# Fitting a nanobody to a strand edge on a DUF190 protein

How does a binder grip a surface that is both greasy and charged? This site, on a DUF190 domain-containing protein from Sciscionella, sets methionines, leucines and valines among glutamates, beside a strand with backbone groups available for hydrogen bonding. A partner must cover the nonpolar patches without stranding the polar groups. Nothing here has been measured: every structure and every effect on binding comes from a prediction model.

Target sequence: MERVRLTIYVSDRETWHGAPLYAEIVHRARRAGLAGATVQHGIEGFGTHRRVHTEHVFRLNDELPMVITIVDEAEPVSEFVRDLEELPLEGMMTLEHVELLEH

Starting nanobody: QVQLQESGGGLVQAGGSLRLSCAASGNTYIILSMGWYRQAPGKERELVASIFTERNIYYADSVKGRFTISRDNAKNTVYLQMNSLKPEDTAVYYCAAGTGLDRRTKRLPLSQVNYWGQGTQVTVSS

This is the structural model for those sequences.
Amino acid sequence: MERVRLTIYVSDRETWHGAPLYAEIVHRARRAGLAGATVQHGIEGFGTHRRVHTEHVFRLNDELPMVITIVDEAEPVSEFVRDLEELPLEGMMTLEHVELLEH
Amino acid sequence: QVQLQESGGGLVQAGGSLRLSCAASGNTYIILSMGWYRQAPGKERELVASIFTERNIYYADSVKGRFTISRDNAKNTVYLQMNSLKPEDTAVYYCAAGTGLDRRTKRLPLSQVNYWGQGTQVTVSS
């Protein structure tokens, strides 16, 4: 079976019904029976927004990037990506092929 | 690896219609979004339309109401129905596919295009 890595970038300050959006995504992954989800808490980062240096004070990013990584079979992951359509996700999502090493 | 093959280009009179098709083959399961770019002679390649799902579609202002993008996931094919064609639509049309998706803009920007087709010429005569 083809396997993929889904990577989801989301701010720690985005919410869904009062809970952090990243937590809702992980909860949905668990309910969908996906093999697992890893959440990484970024220390520093920025998106596509940049401030002009000349007359503006650079603002430190007061939002922390969260990265959710899911490795599973391509079909269940594809269904999961569609299930996330209703969430107010503004960050990037990426897919890439992976080979799973069996032990 | 993903390969994209366009078809459906040609010569048409102003006011006419064409339907472009782009079939994806290979590792198509990593494609999150597909779209169409065009490039007229002496101009930069510009995004015409992109699609993630039927609910996540972008159109350039210059083609809204005239062009329709659709996607058949079972066939891994994206279509561009081009109606009410104008001479200004004359360009090489390129199929594009991305393995990333920016949910906020619903666009497939140039920096996120991972795979290109070879292009198909559309010529609209007056």

Residues are numbered sequentially along each chain, not by an antibody scheme. All substitutions are in the nanobody, and each candidate is compared with the parent sequence, the best design up to that point.

## CDR1 and the target strand

What does L32F do in CDR1, where Leu32 rests against the target's Met93, Thr94 and Leu95?

It is predicted to weaken binding. Phe32 keeps those neighbors and reaches the target's Leu6 and Val81, while the binder's Arg55 gains a salt bridge to target Glu85. The added contacts do not explain the loss, though the ring may be too bulky to sit comfortably.

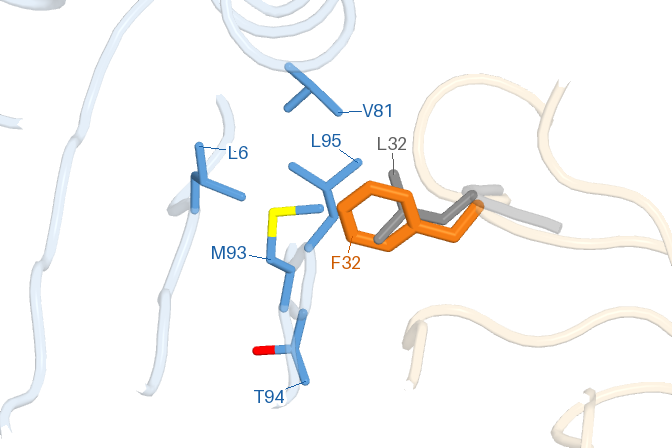
L32F beside Leu6, Val81, Met93, Thr94 and Leu95, with the old side chain gray, the new one orange and target residues blue. Throughout, dashed lines are the polar contacts of just the one model drawn; the text follows the consensus of the predictions, so the two can differ.

How does I30L fare, given that Ile30 lies against the target's Glu96 and His97?

Predicted binding is essentially unchanged. Leu30 touches the same pair, so the position of the branch seems to matter little. The binder's Arg103 loses its hydrogen bond to the target's Leu84 backbone at no evident cost.

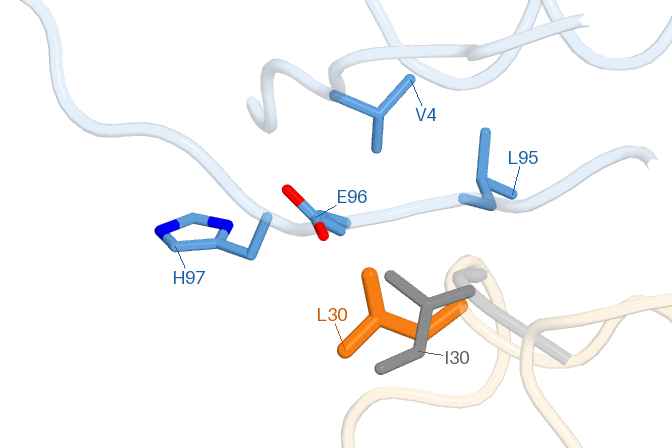
I30L near the target's Val4, Leu95, Glu96 and His97.

What about Y29L+L101T? Tyr29 hydrogen-bonds to the target's Glu2 and His97 and also touches Val4 and Ala74, while Leu101, in CDR3, pairs its backbone with that of target Met93.

This candidate comes out behind in the prediction. Leu29 touches only the target's Ala74 and Glu75, and both hydrogen bonds are gone. Thr101 keeps the backbone pairing and adds packing on Met93. Losing the tyrosine's ring and hydroxyl is a plausible cause, but the two substitutions cannot be separated.

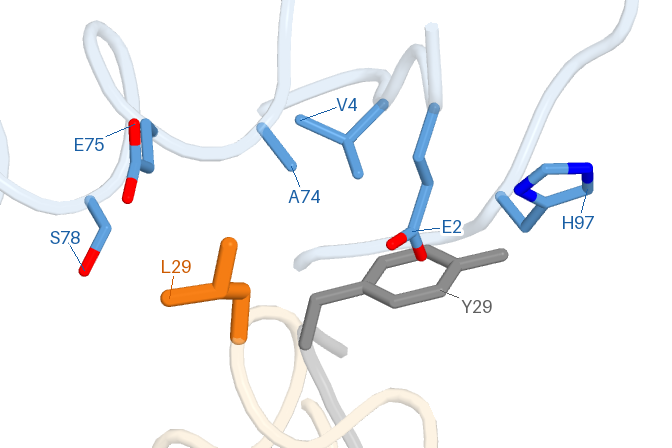
Y29L with the target's Glu2, Val4, Ala74, Glu75, Ser78 and His97.

## CDR3 along the strand edge

Does T99H matter, when Thr99 meets the target's Leu95 through a backbone-to-backbone hydrogen bond?

The prediction stays about level. His99 makes the same bond and nothing more, which suggests that the main chain does the work here.

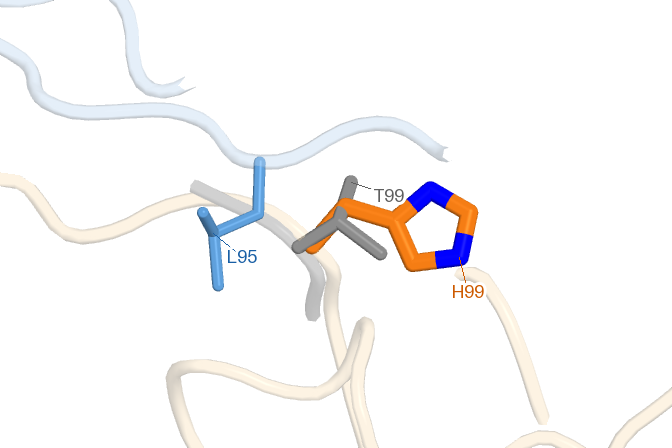
T99H next to the target's Leu95.

What happens with L101I, at the leucine whose backbone bonds to the target's Met93?

Predicted binding is improved, and Ile101 joins the parent sequence. It retains the bond and now packs against Met93. Binder Arg103 gains a backbone pairing with target Gly91, and the backbone of binder Arg55 bonds to target Glu85. Isoleucine branches at its beta carbon and favors an extended backbone, so it may steady CDR3 along the strand while offering a nonpolar surface to the methionine.

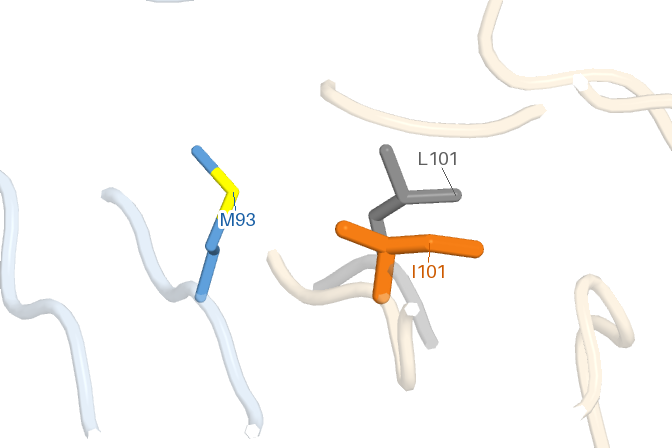
L101I next to the target's Met93.

And Q112D, farther along CDR3, where Gln112 leans on the target's Met92?

The substitution is computed to be unfavorable. Asp112 scarcely reaches Met92, and the two hydrogen bonds just gained by the binder's Arg55 and Arg103 disappear. A short, charged side chain is probably a poor cover for methionine.

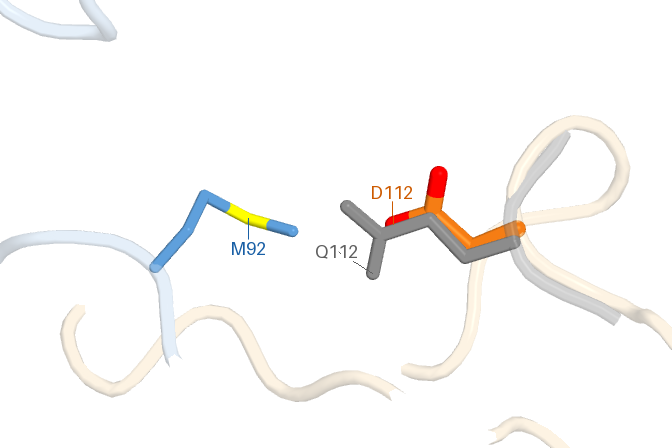
Q112D beside the target's Met92.

## The rim of the site and the CDR3 tip

What follows from Y29W+D102Y? Tyr29 sits among the target's Glu2, Val4, Ala74 and His97, hydrogen-bonding to the histidine, and Asp102 touches target Met92.

Together they are predicted to diminish binding. Trp29 keeps Glu2 and Ala74 but loses Val4 and His97. Tyr102 still touches Met92, while the binder's Ile101 stops packing on target Met93. The larger ring at position 29, lacking a hydroxyl, may fit less well, although either substitution could be responsible.

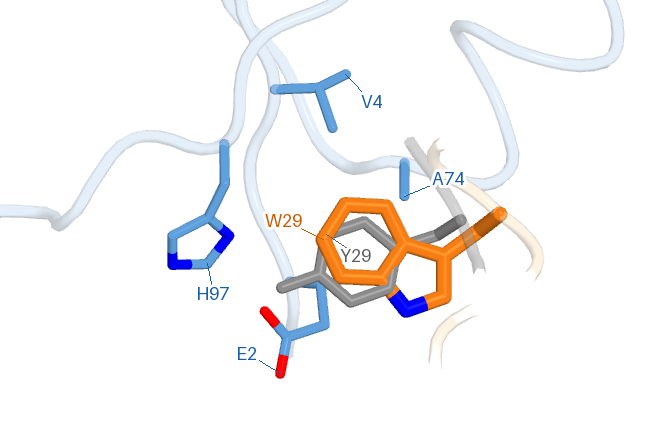
Y29W with the target's Glu2, Val4, Ala74 and His97.

What is the effect of R103G? Arg103 hydrogen-bonds to the backbone of the target's Leu84, Glu85 and Leu87, lies against Leu89, Glu90 and Met93, and pairs its own backbone with Gly91.

Predicted binding hardly moves, so the parent sequence stays. Of all these interactions, Gly103 keeps only the pairing with Gly91. The contacts do not explain this tolerance; glycine's conformational freedom may offset what is lost.

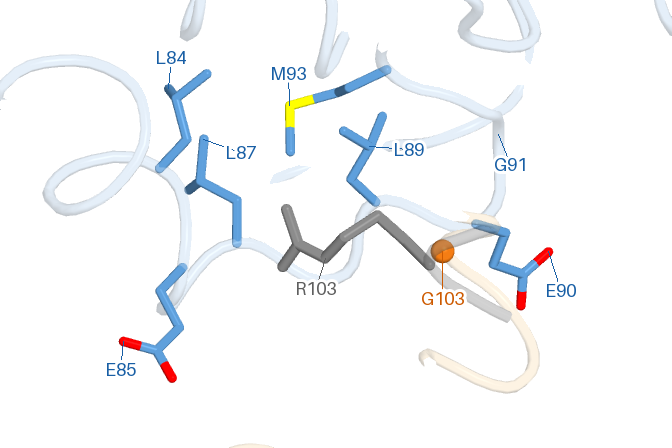
R103G with the target's Leu84, Glu85, Leu87, Leu89, Glu90, Gly91 and Met93.

How does E54P+Q112D turn out? Glu54, in CDR2, has no lasting contact with the target, and Gln112 rests on target Met92.

Predicted binding is sharply reduced, and the model cannot place the nanobody with confidence. Q112D alone is less damaging on the same parent sequence, so the proline appears to add to the harm. It may distort CDR2, whose neighboring Thr53 and Arg55 engage the target's Glu85.

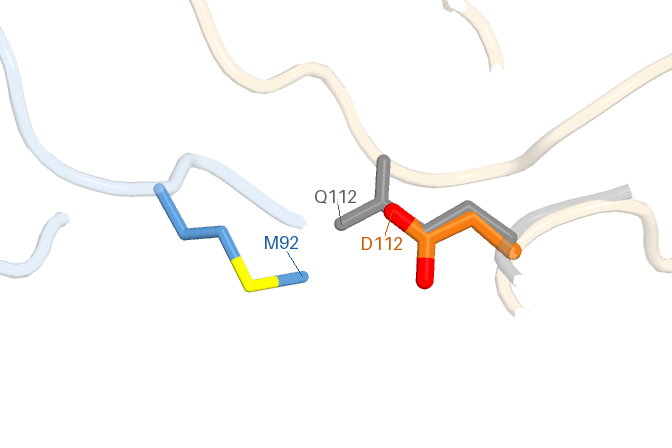
Q112D beside the target's Met92.

What does R104V bring, where Arg104 both packs against the target's Glu90 and pairs with its backbone?

It comes out far behind in the prediction. Val104 still touches Glu90, but the backbone hydrogen bond is lost, as is the contact between binder Asp102 and target Met92. Valine's restricted backbone may be unable to take the shape this part of the loop needs.

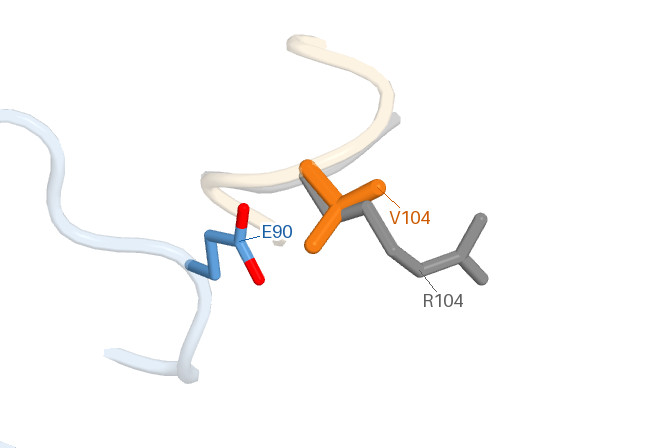
R104V next to the target's Glu90.

What about T99D+R103L? Thr99 pairs with the target's Leu95 backbone, and Arg103 bonds to the backbone of target Leu84, Glu85 and Leu87 while lying along the adjoining loop.

The pair is predicted to weaken binding. Both residues keep their backbone pairings, and Leu103 still touches the target's Leu89, Glu90 and Met93, but the arginine's side-chain hydrogen bonds are gone. Glycine loses those too without penalty, so that alone is not an explanation. Leucine may fit poorly, or Asp99 may be unwelcome on an acidic target.

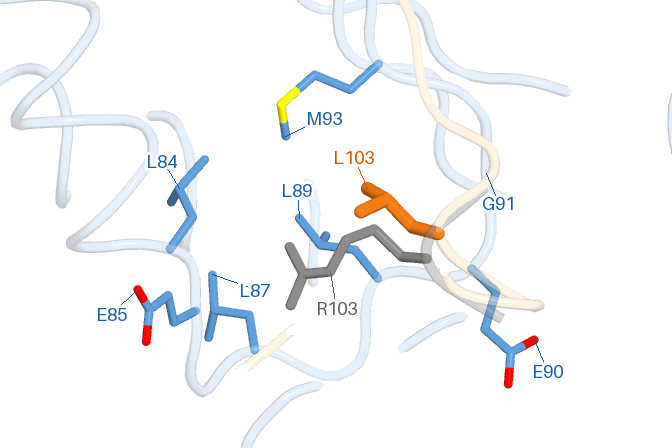
R103L with the target's Leu84, Glu85, Leu87, Leu89, Glu90, Gly91 and Met93.

## The strand and the loop leading into it

How does L32V compare, shortening the leucine that touches the target's Met93, Thr94 and Leu95?

Predicted binding is about the same. Val32 reaches only Leu95 of the three. Taken with the phenylalanine result, this suggests that the position tolerates less bulk more readily than more.

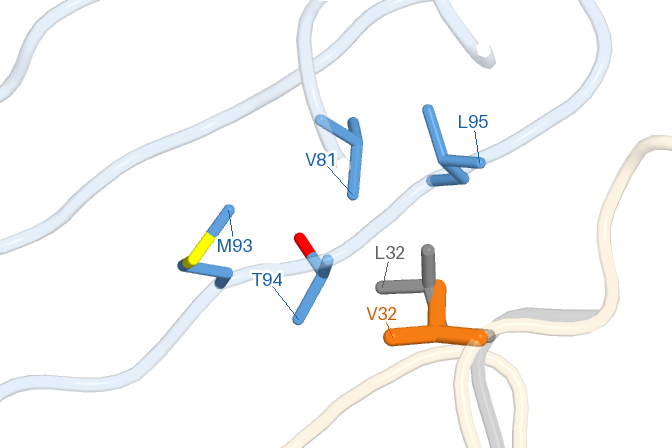
L32V near the target's Val81, Met93, Thr94 and Leu95.

What comes of I30M+T99G? Ile30 packs against the target's Glu96 and His97, and Thr99 shares a backbone hydrogen bond with target Leu95.

The combination is predicted to boost binding, and both substitutions are carried forward. Met30 extends its contacts to Leu95, and Gly99 preserves the backbone bond. Binder Leu32 gains target Val81 and binder Arg104 bonds to target Thr48, although the binder's Tyr29 loses its bond to target His97. A flexible methionine and a small glycine may let the loops settle more snugly, but neither can be credited alone.

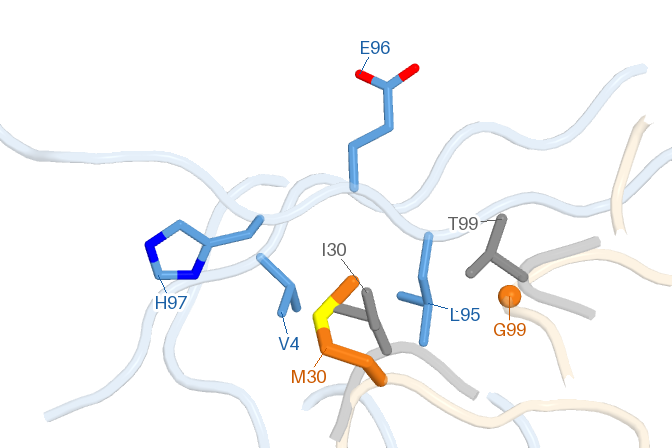
I30M+T99G with the target's Val4, Leu95, Glu96 and His97.

And R104G? Arg104 now hydrogen-bonds to the target's Thr48, touches Thr48, His49 and Glu90, and pairs with the Glu90 backbone.

It is computed to be favorable, and Gly104 enters the parent sequence. Only the backbone bond to Glu90 remains at this position, while binder Tyr29 regains its bond to target His97. Since valine loses the Glu90 bond and glycine keeps it, backbone geometry seems to matter more here than side-chain contact.

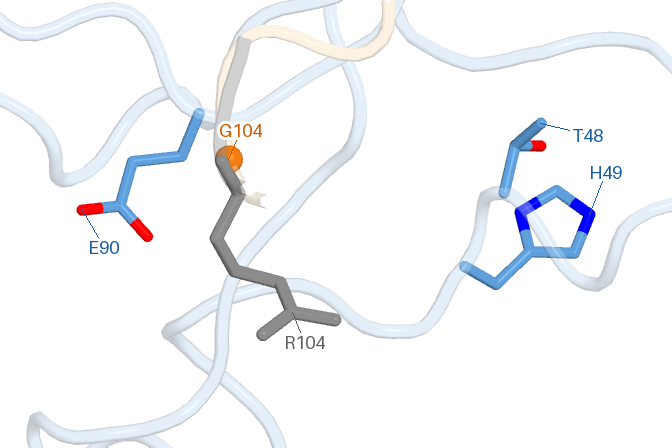
R104G with the target's Thr48, His49 and Glu90.

What does L32F+D102M do, with Leu32 against the target's Val81, Thr94 and Leu95, and Asp102 against target Met92?

Predicted binding is greatly reduced, and no reliable binding arrangement emerges. Phe32 is unfavorable alone on an earlier parent sequence, so crowding may contribute. The share due to Met102 is unknown.

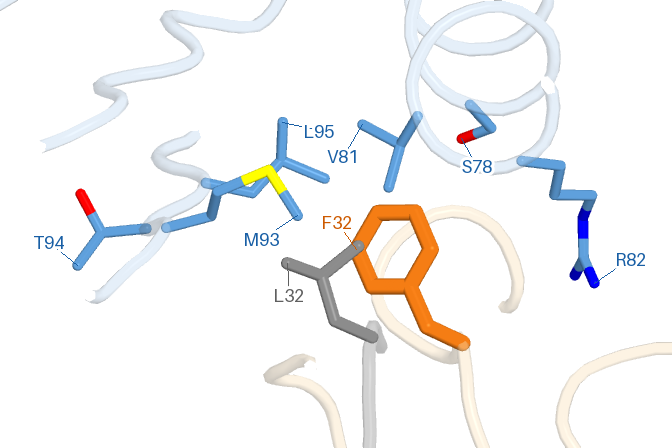
L32F with the target's Ser78, Val81, Arg82, Met93, Thr94 and Leu95.

How does R103Q fare, replacing the arginine that bonds to the backbone of the target's Leu84, Glu85 and Leu87 and touches Leu89, Glu90 and Met93?

It is predicted to weaken binding substantially. Gln103 keeps its pairing with target Gly91 and touches Leu89 and Glu90, but loses Met93 and the side-chain hydrogen bonds. The binder's Thr53 and Arg55 also lose interactions with target Glu85. Perhaps a side chain that occupies this space without bonding is worse than none, though glycine was tried on an earlier parent sequence.

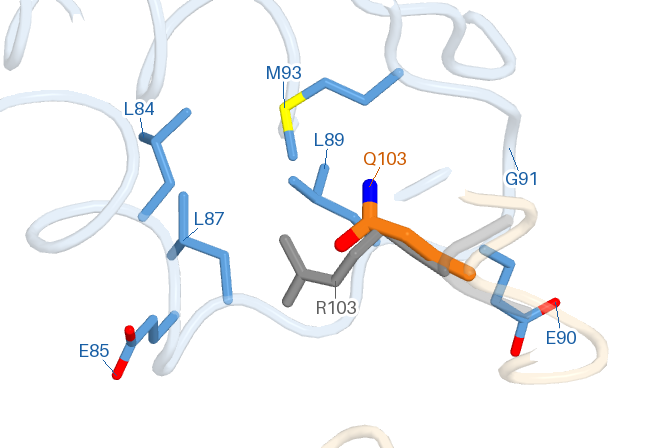
R103Q with the target's Leu84, Glu85, Leu87, Leu89, Glu90, Gly91 and Met93.

## The whole interface

The best design carries I30M+T99G+L101I+R104G. It comes out far ahead of the starting nanobody in the prediction, with a confidently modelled interface.

Final sequence: QVQLQESGGGLVQAGGSLRLSCAASGNTYMILSMGWYRQAPGKERELVASIFTERNIYYADSVKGRFTISRDNAKNTVYLQMNSLKPEDTAVYYCAAGGGIDRGTKRLPLSQVNYWGQGTQVTVSS

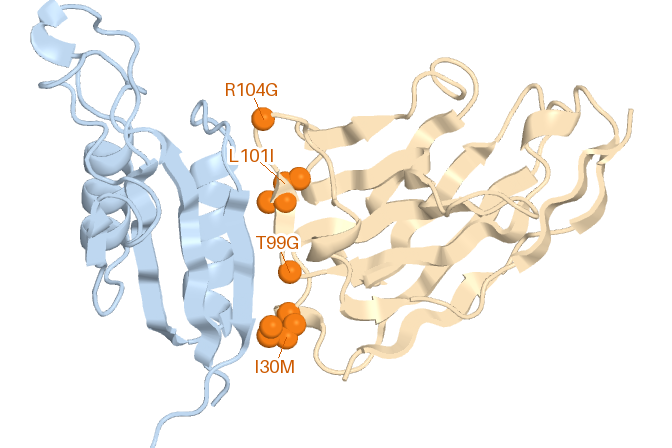
The final complex, with the target pale blue, the binder pale orange and side chains that differ from the start as orange spheres.

What does this target want from a binder? The predictions favor a CDR3 that follows the target backbone, with binder positions 99, 101, 103 and 104 pairing with target Leu95, Met93, Gly91 and Glu90 respectively. Isoleucine suits 101, and glycine suits 104, where valine should be avoided. Arginine at 103 bonds to the end of the target's helix; glycine is tolerated there, but glutamine is strongly disfavored. At 112, glutamine covers target Met92 better than aspartate.

In CDR1, the predictions favor leucine or valine over phenylalanine at 32, and methionine at 30 when accompanied by Gly99. Tyr29, bonding to the target's Glu2 and His97, and Asp102 are best retained, although their replacements appear only alongside other substitutions. In CDR2, Phe52 covers target Val81 while Thr53 and Arg55 hold target Glu85, and proline between those two is best avoided. Throughout, the predictions appear to favor fit and intact backbone pairing over sheer side-chain contact.